Biochemist: How does the starting design, an 86-residue minibinder, sit on its target, a bacterial CoA-binding domain-containing protein?

Target: MQTETSSFIAILGISDNEDRYSYKAYKKLLENGYKNLIGITPKNISLPAIETVKTLAEIKKPIHTLTIYLSHDKLDDLTESIIKLSPKRIIFNPGTENEKLIKKVTSHNIEIIRGCTLVLLSTDQF

Starting design: MNLREQFLALFNTVRRPEDVVGIVKKVLKLAREKGKTPEQREEVMDILHAIGKENRHAPKLYSGVIIRAAEQVLYMFWGDDVDSWW

This is the structural model for those sequences.
């Protein structure tokens, strides 16, 4: 059940601050062999081995997993962009669970995981 | 018993899905007791991650209680960490 390392993984809310969970997830993804990483942030940041874009609409690759690191209250305005992106699954990390979005994506055959990406990666269950 | 063995002893009591909450509470109590310093907290997480990795192919009830406990311990030690820049 582990995600193929060739899969495209999108990190919504990527940060260049090494203390943030989103940064740690990016590092752990690389350590686990996931090379096809796309980060989404409105900030001008540059990190090794990950492409960054400012909006979900800029993503042109078929995304397997979208892992979310934005607060649940910031997701309302992104719902249609997430549906259009149509990832195979979405990981809602703690503090990101938006029940309206979860209901909507489930109705579009997108799998959801309420869980911690870092723990999934550290236990080989990503 | 060392800490790893103590965690395993707790996880090994799971028999039914309704046991999960109680087991996770006991794991949290033990983790709080043993994770007083940042270094100790990292050691606790390393142990829980190793147990989870070792048991990733176990029946879902067993692997699930371990993952749930590891997630809850992580949140107890460091809280959630979400971005709100939008």
């Amino acid at each position: 059940m582990q995600t193929e390392t060739s899969s495209f993984i999108a990190i919504l809310g990527i940060s260049d601050n090494e203390d943030r969970y989103s940064y740690k997830a990016y590092k752990k993804l690389l350590e686990n062999g996931y090379k096809n990483l796309i980060g989404i942030t409105p900030k001008n940041i540059s990190l090794p081995a990950i492409e960054t874009v400012k909006t979900l609409a800029e993503i042109k690759k078929p995304i397997h997993t979208l892992t979310i690191y934005l607060s649940h209250d910031k997701l309302d305005d992104l719902t249609e962009s997430i549906i259009k992106l149509s990832p195979k699954r979405i990981i809602f990390n703690p503090g990101t669970e938006n029940e309206k979005l979860i209901k909507k994506v489930t109705s579009h055959n997108i799998e959801i995981i309420r869980g911690c990406t870092l723990v999934l990666l550290s236990t080989d269950q990503f | 018993m060392n800490l790893r063995e103590q965690f395993l002893a707790l996880f090994n009591t799971v028999r039914r899905p309704e046991d999960v909450v109680g087991i996770v509470k006991k794991v949290l109590k033990l983790a709080r007791e043993k994770g007083k310093t940042p270094e100790q907290r990292e050691e606790v997480m390393d142990i829980l991650h190793a147990i989870g990795k070792e048991n990733r192919h176990a029946p879902k009830l067993y692997s699930g209680v371990i993952i749930r406990a590891a997630e809850q311990v992580l949140y107890m030690f460091w809280g959630d960490d979400v971005d709100s820049w939008w």

Structural biologist: All structures and binding effects here are computed, not measured. The binder's third and fourth helices and their connecting loop lie against the target's stretch from Gly115 to Gln125. The binder's tail runs past target Arg20 and Tyr21, ending with Trp85 and Trp86 in a largely hydrophobic patch around target Pro42 and Leu70.

Biochemist: Call the best design so far the parent. What are the binder substitutions Ser84→Lys and Trp85→Met likely to do to binding?

Structural biologist: Likely diminish it greatly. Trp85 rests against target Gly13, Thr41, Pro42, Lys43 and Leu70, while Ser84 grazes target Ser71 and Lys74. The mutant cannot be placed reliably. Lost packing or repulsion between lysines could contribute.

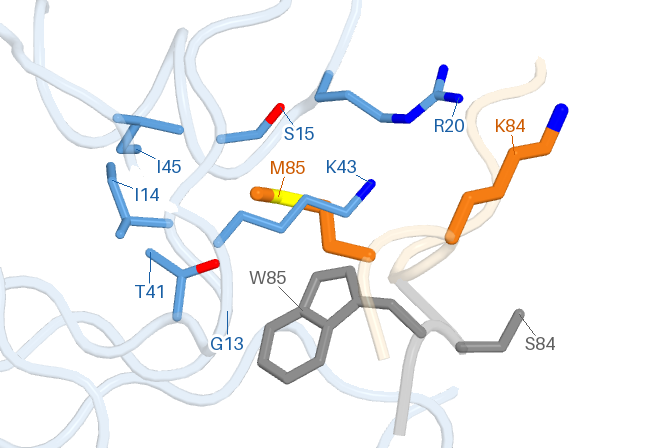
Ser84→Lys and Trp85→Met near target Thr41 and Lys43, with old side chains gray, new ones orange and target residues blue. In every panel, a dashed line is a polar contact in that particular model; the description keeps to bonds found in a majority of the models.

Biochemist: Is complex formation favoured or disfavoured by Lys53→Val with Tyr75→Trp?

Structural biologist: Strongly disfavoured, in the prediction. Lys53 forms a salt bridge with target Asp124, and Tyr75 meets target Pro94. Valine cannot pair charges and tryptophan may be too bulky, but no dependable complex emerges to distinguish these explanations.

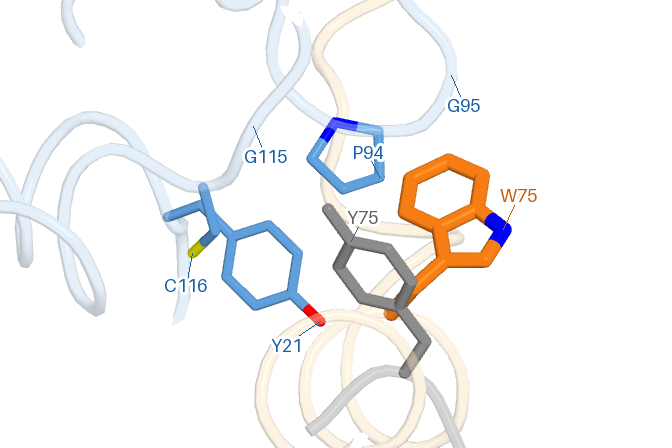
Tyr75→Trp with target Tyr21, Pro94 and Cys116.

Biochemist: How would you describe the impact of His49→Leu with Gln72→Tyr?

Structural biologist: Very positive, most likely, and this becomes the parent. His49 touches target Ser122; leucine also reaches target Val119, a suitable nonpolar partner. Neither residue at 72 makes a lasting contact. Elsewhere, the binder's Gly52 backbone gains a hydrogen bond to target Gln125, and Trp85 replaces Trp86 against target Leu12 and Ile40. Neither substitution can be credited alone.

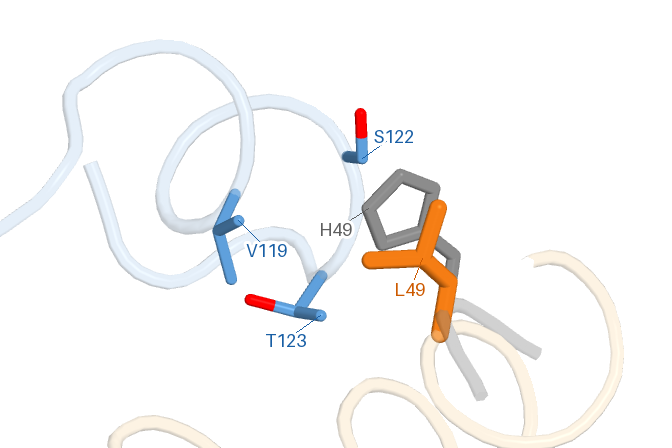
His49→Leu with target Val119, Ser122 and Thr123.

Biochemist: What consequence do Trp85→Met and Trp86→Leu have for binding?

Structural biologist: Predicted binding becomes much weaker. Trp85 covers target Leu12, Ile40, Thr41, Pro42 and Leu70, while Trp86 has no stable partner. In the mutant, Met85 moves to target Tyr21, Leu86 reaches only target Leu70, and binder Asp81 loses its salt bridge to target Arg20. The smaller side chains apparently cannot cover the patch.

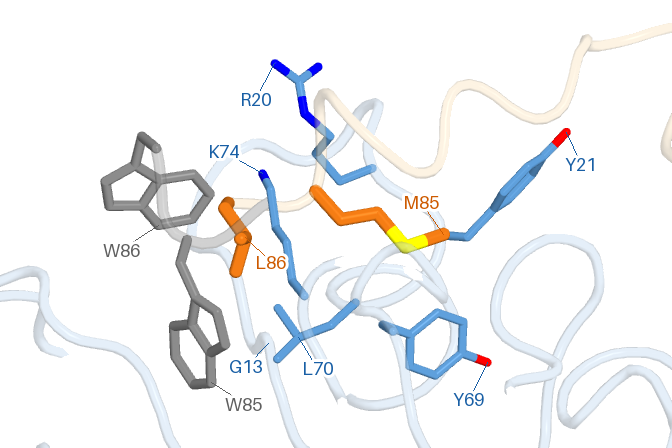
Trp85→Met and Trp86→Leu near target Tyr21 and Leu70, with the parent overlaid on the mutant's pose.

Biochemist: True or false: Arg68→Tyr would boost affinity.

Structural biologist: False; predicted affinity falls sharply. Arg68 only brushes target Arg114, and tyrosine finds no consistent partner. The bond from binder Gly52 to target Gln125 disappears, but the local contacts don't explain so large a loss.

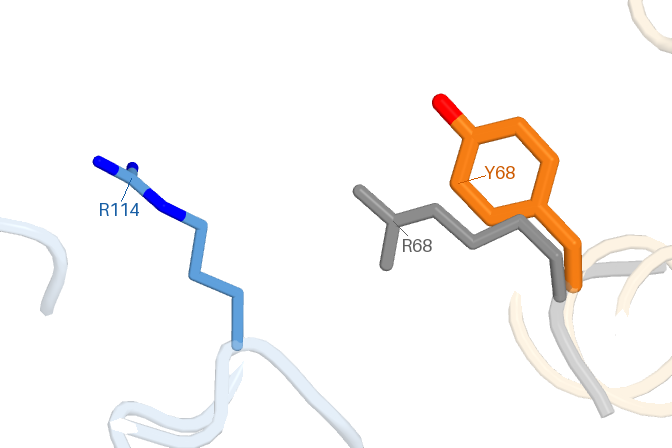
Arg68→Tyr beside target Arg114.

Biochemist: What are Val20→Glu and Gly52→Ala likely to do?

Structural biologist: Likely weaken binding a great deal. Position 20, in the binder's second helix, engages the target in neither form. Ala52 loses glycine's backbone bond to target Gln125, and binder Lys53 stops packing against target Thr123 and Asp124. New salt bridges, including binder Glu42 to target Lys24, apparently don't compensate.

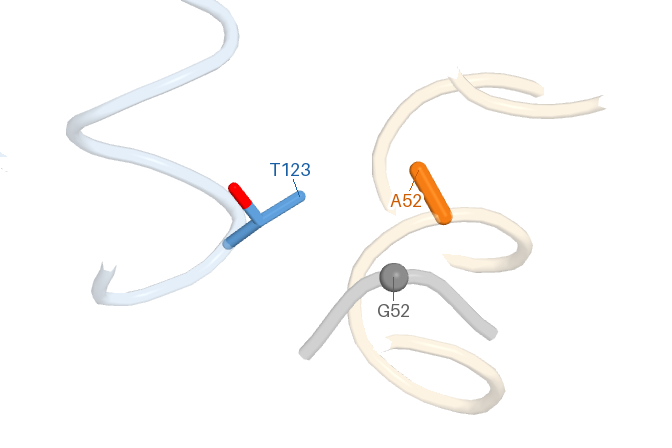
Gly52→Ala beside target Thr123.

Biochemist: Do Glu71→Leu and Asp81→Arg favour or disfavour the complex?

Structural biologist: They are predicted to disfavour it heavily, leaving no trustworthy arrangement. In the parent, Glu71 hydrogen-bonds to the backbone of target Cys116, and Asp81 pairs with target Arg20. Leucine's side chain cannot make that bond, and arginine would bring like charges together, so either could hurt.

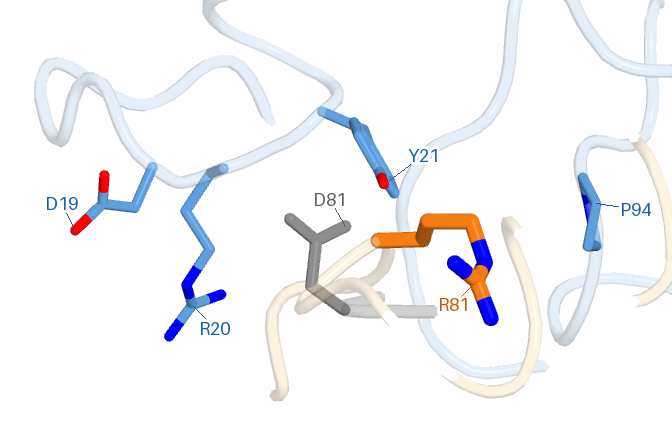
Asp81→Arg with target Asp19, Arg20 and Tyr21.

Biochemist: What is the impact of Asp81→Asn with Asp83→Leu?

Structural biologist: Negative, most likely. Asn81 hydrogen-bonds to target Arg20 but lacks the salt bridge. Leu83 lies against target Ser71 and Gly95, without Asp83's backbone bonds to target Tyr69 and Ser71. The rearranged tail seems to give up more than it gains.

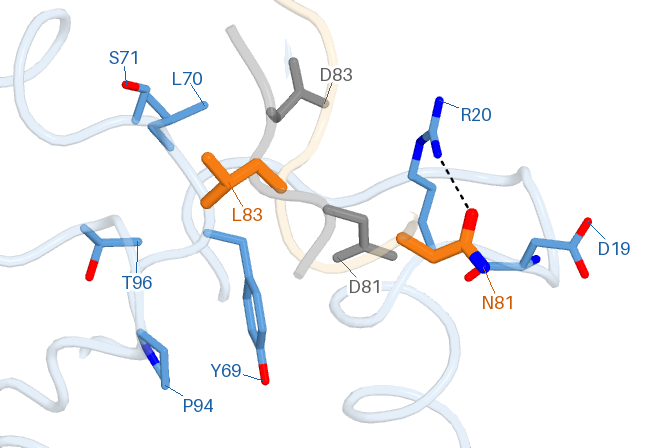
Asp81→Asn and Asp83→Leu with target Arg20, Tyr69 and Ser71.

Biochemist: What follows for binding from Arg56→Ser with Ile67→Ser?

Structural biologist: It is expected to become far weaker. Arg56 lies along target Asp124 and Gln125, and Ile67 against target Val119, Thr123 and Gln125. The mutant's placement is uncertain, but two small polar serines would probably leave that surface poorly covered.

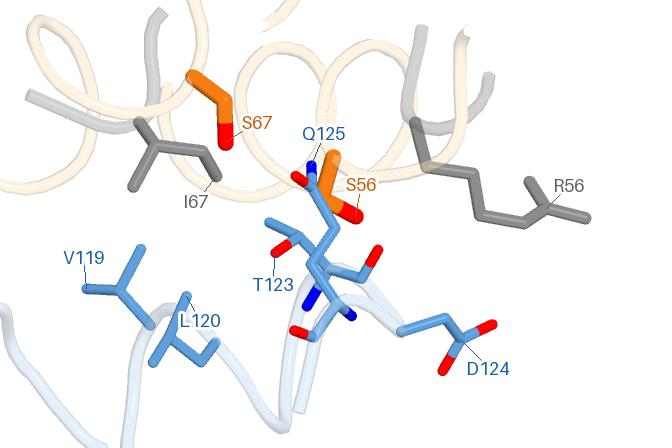
Arg56→Ser and Ile67→Ser, overlaid on the parent's pose, with target Val119, Thr123, Asp124 and Gln125.

Biochemist: True or false: Gly52→Ala alone would raise affinity.

Structural biologist: False; computed affinity drops steeply, even without Val20→Glu. Again the bond to target Gln125 goes, alanine merely skims target Thr123, and binder Lys53 and Arg56 shift their contacts. The helix probably approaches too closely here to accommodate a methyl group.

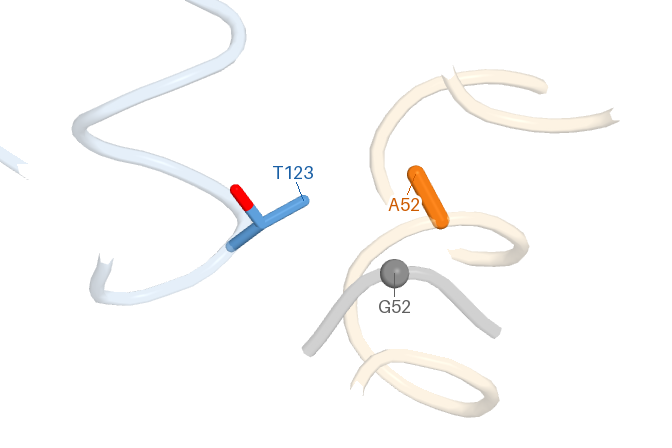
Gly52→Ala with target Thr123.

Biochemist: What are Ser84→Leu and Trp85→Leu likely to do?

Structural biologist: Likely reduce binding severely. Ser84 lightly touches target Leu70 and Lys74, and Trp85 occupies the hydrophobic patch. No convincing complex is modelled with the leucines, so the cause is unclear, though hydrophobicity alone seems insufficient.

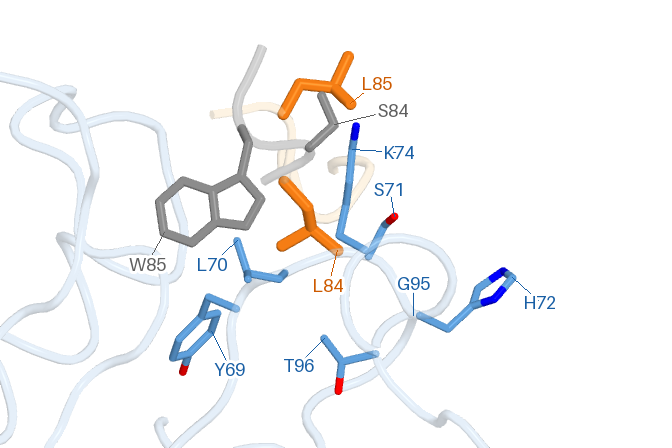
Ser84→Leu and Trp85→Leu with target Leu70, Ser71 and Lys74.

Biochemist: Is the complex favoured or disfavoured by Trp78→Asn with Trp85→Met?

Structural biologist: Favoured, by prediction, and both carry forward. Position 78 only grazes target Tyr21 either way. Met85 leaves the patch and just brushes target Lys43, but in this new parent binder Trp86 occupies the site. That exchange may explain why methionine is tolerated, though not why the pair improves matters.

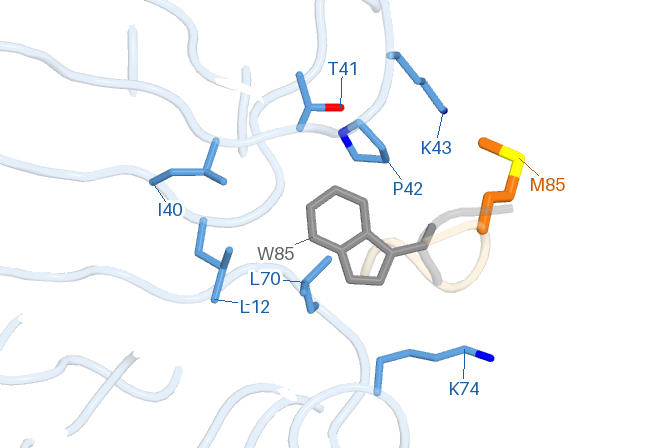
Trp85→Met with target Leu12, Ile40, Pro42, Lys43 and Leu70.

Biochemist: How would you describe the effect of Leu49→Arg with Tyr75→Ala?

Structural biologist: Strongly negative, most likely. Leu49 contacts target Val119 and Ser122, and Tyr75 nestles among target Tyr21, Pro94 and Cys116. The mutant has no reliable docking position. Plausibly, a charge suits the valine poorly, or removing the ring leaves a gap.

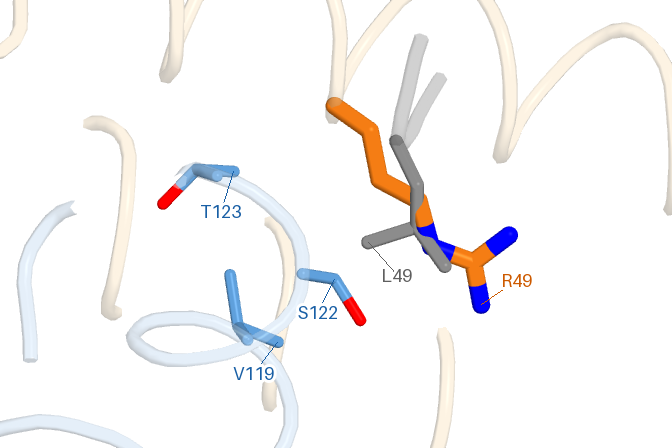
Leu49→Arg with target Val119, Ser122 and Thr123.

Biochemist: What consequence do Tyr75→Val and Trp86→Ile have?

Structural biologist: Modelled binding becomes much weaker. Of tyrosine's partners, valine keeps only target Pro94, while Ile86 makes no sustained contact, abandoning the patch Trp86 covers. Both sites may need a broad aromatic surface, although their contributions aren't separated.

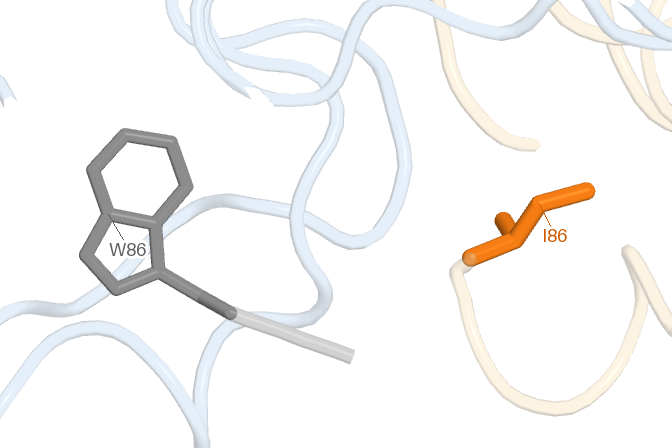
Trp86→Ile, with the parent overlaid on the mutant's pose.

Biochemist: True or false: Asp80→Pro with Asp81→Ser would boost affinity.

Structural biologist: False; expected affinity goes far down. Position 80 has only glancing contacts either way. Ser81 sits against target Tyr21 and Pro94, lacking aspartate's salt bridge to target Arg20 and bond to the Tyr21 backbone. Proline may also constrain the loop.

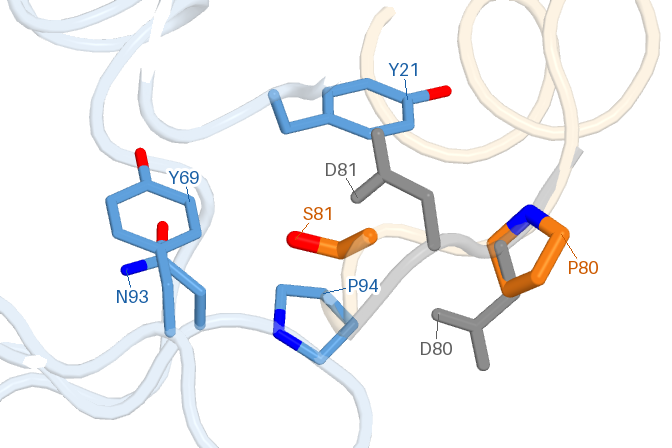
Asp80→Pro and Asp81→Ser near target Tyr21 and Pro94, with the parent overlaid on the mutant's pose.

Biochemist: What are Leu49→Gln and Asp83→Tyr likely to do?

Structural biologist: Likely diminish binding greatly, with no well-defined complex. Glutamine is a more polar neighbour for target Val119 than leucine, and tyrosine might disturb the backbone bonds Asp83 makes with target Tyr69 and Ser71.

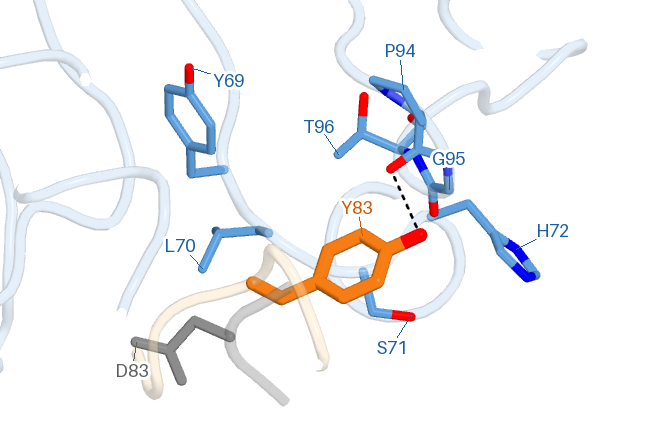
Asp83→Tyr with target Tyr69, Leu70 and Ser71.

Biochemist: Is complex formation favoured or disfavoured by Asp81→Asn alone?

Structural biologist: Disfavoured, according to the prediction. Asparagine still touches target Tyr21, but loses aspartate's hydrogen bonds and its salt bridge with target Arg20. Since the two side chains are nearly the same size, the charge probably matters.

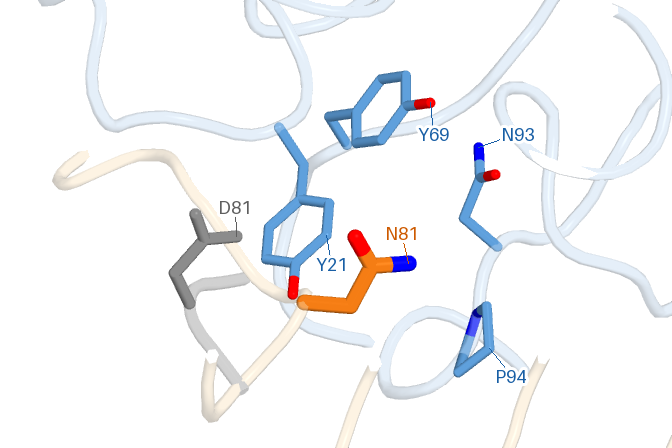
Asp81→Asn near target Tyr21 and Pro94, with the parent overlaid on the mutant's pose.

Biochemist: How would you describe the impact of Glu71→Ser?

Structural biologist: Very positive, most likely, making this the parent. Serine keeps glutamate's hydrogen bond to the backbone of target Cys116, and trades contact with target Val119 for Pro94. Binder Lys60 gains a salt bridge with target Glu111, and binder Ile67 shifts from target Val119 to Leu120. A short, neutral side chain may seat the helix better, despite binder Arg68 nearing the like-charged target Arg114.

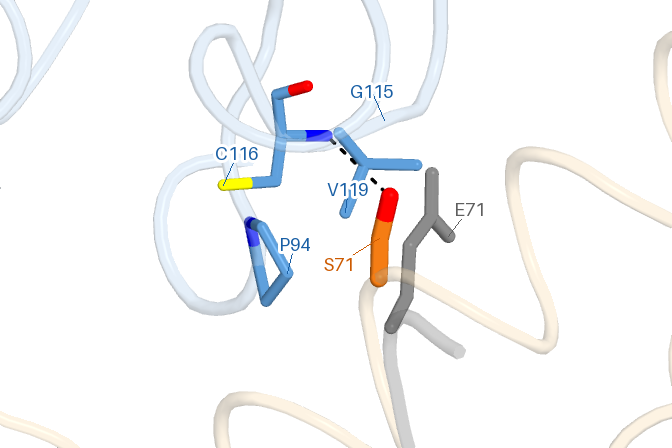
Glu71→Ser with target Pro94, Gly115, Cys116 and Val119.

Biochemist: Which design ranks best overall?

Structural biologist: The one carrying His49→Leu, Glu71→Ser, Gln72→Tyr, Trp78→Asn and Trp85→Met. It is predicted to bind far better than the start, with a confidently modelled interface.

Final design: MNLREQFLALFNTVRRPEDVVGIVKKVLKLAREKGKTPEQREEVMDILLAIGKENRHAPKLYSGVIIRAASYVLYMFNGDDVDSMW

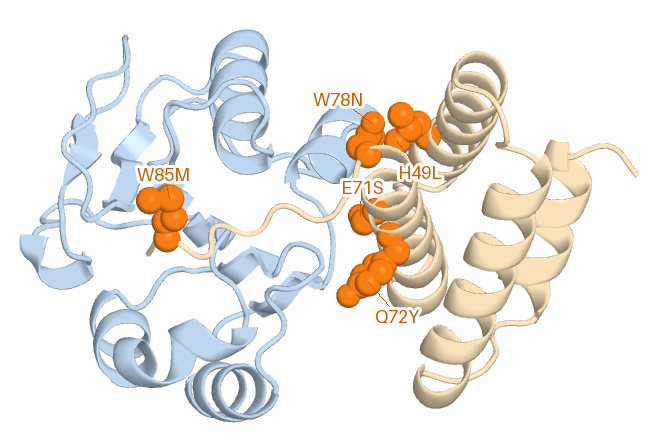
The final complex, with the target pale blue, the binder pale orange and side chains differing from the start as orange spheres.

Biochemist: So what does this target want from a binder?

Structural biologist: Along the target's Val119 to Gln125 stretch, the predictions favour nonpolar Leu49 and Ile67, glycine at 52, and long, basic Lys53 and Arg56. Near target Pro94 and Cys116, they favour a small hydrogen-bonding residue at binder position 71 and aromatic Tyr75. Binder Tyr72 also ends up against Pro94, hydrogen-bonded to target Glu97. In the tail, they favour negative Asp81 beside target Arg20 and a tryptophan, finally Trp86, on the target's Leu12, Ile40, Pro42 and Leu70 patch.

They argue against alanine at binder position 52, tyrosine at 68 and neutralising 81. From paired substitutions only, they also discourage removing both terminal tryptophans, shrinking 67 or 75, and putting bulkier residues at 83 or 84.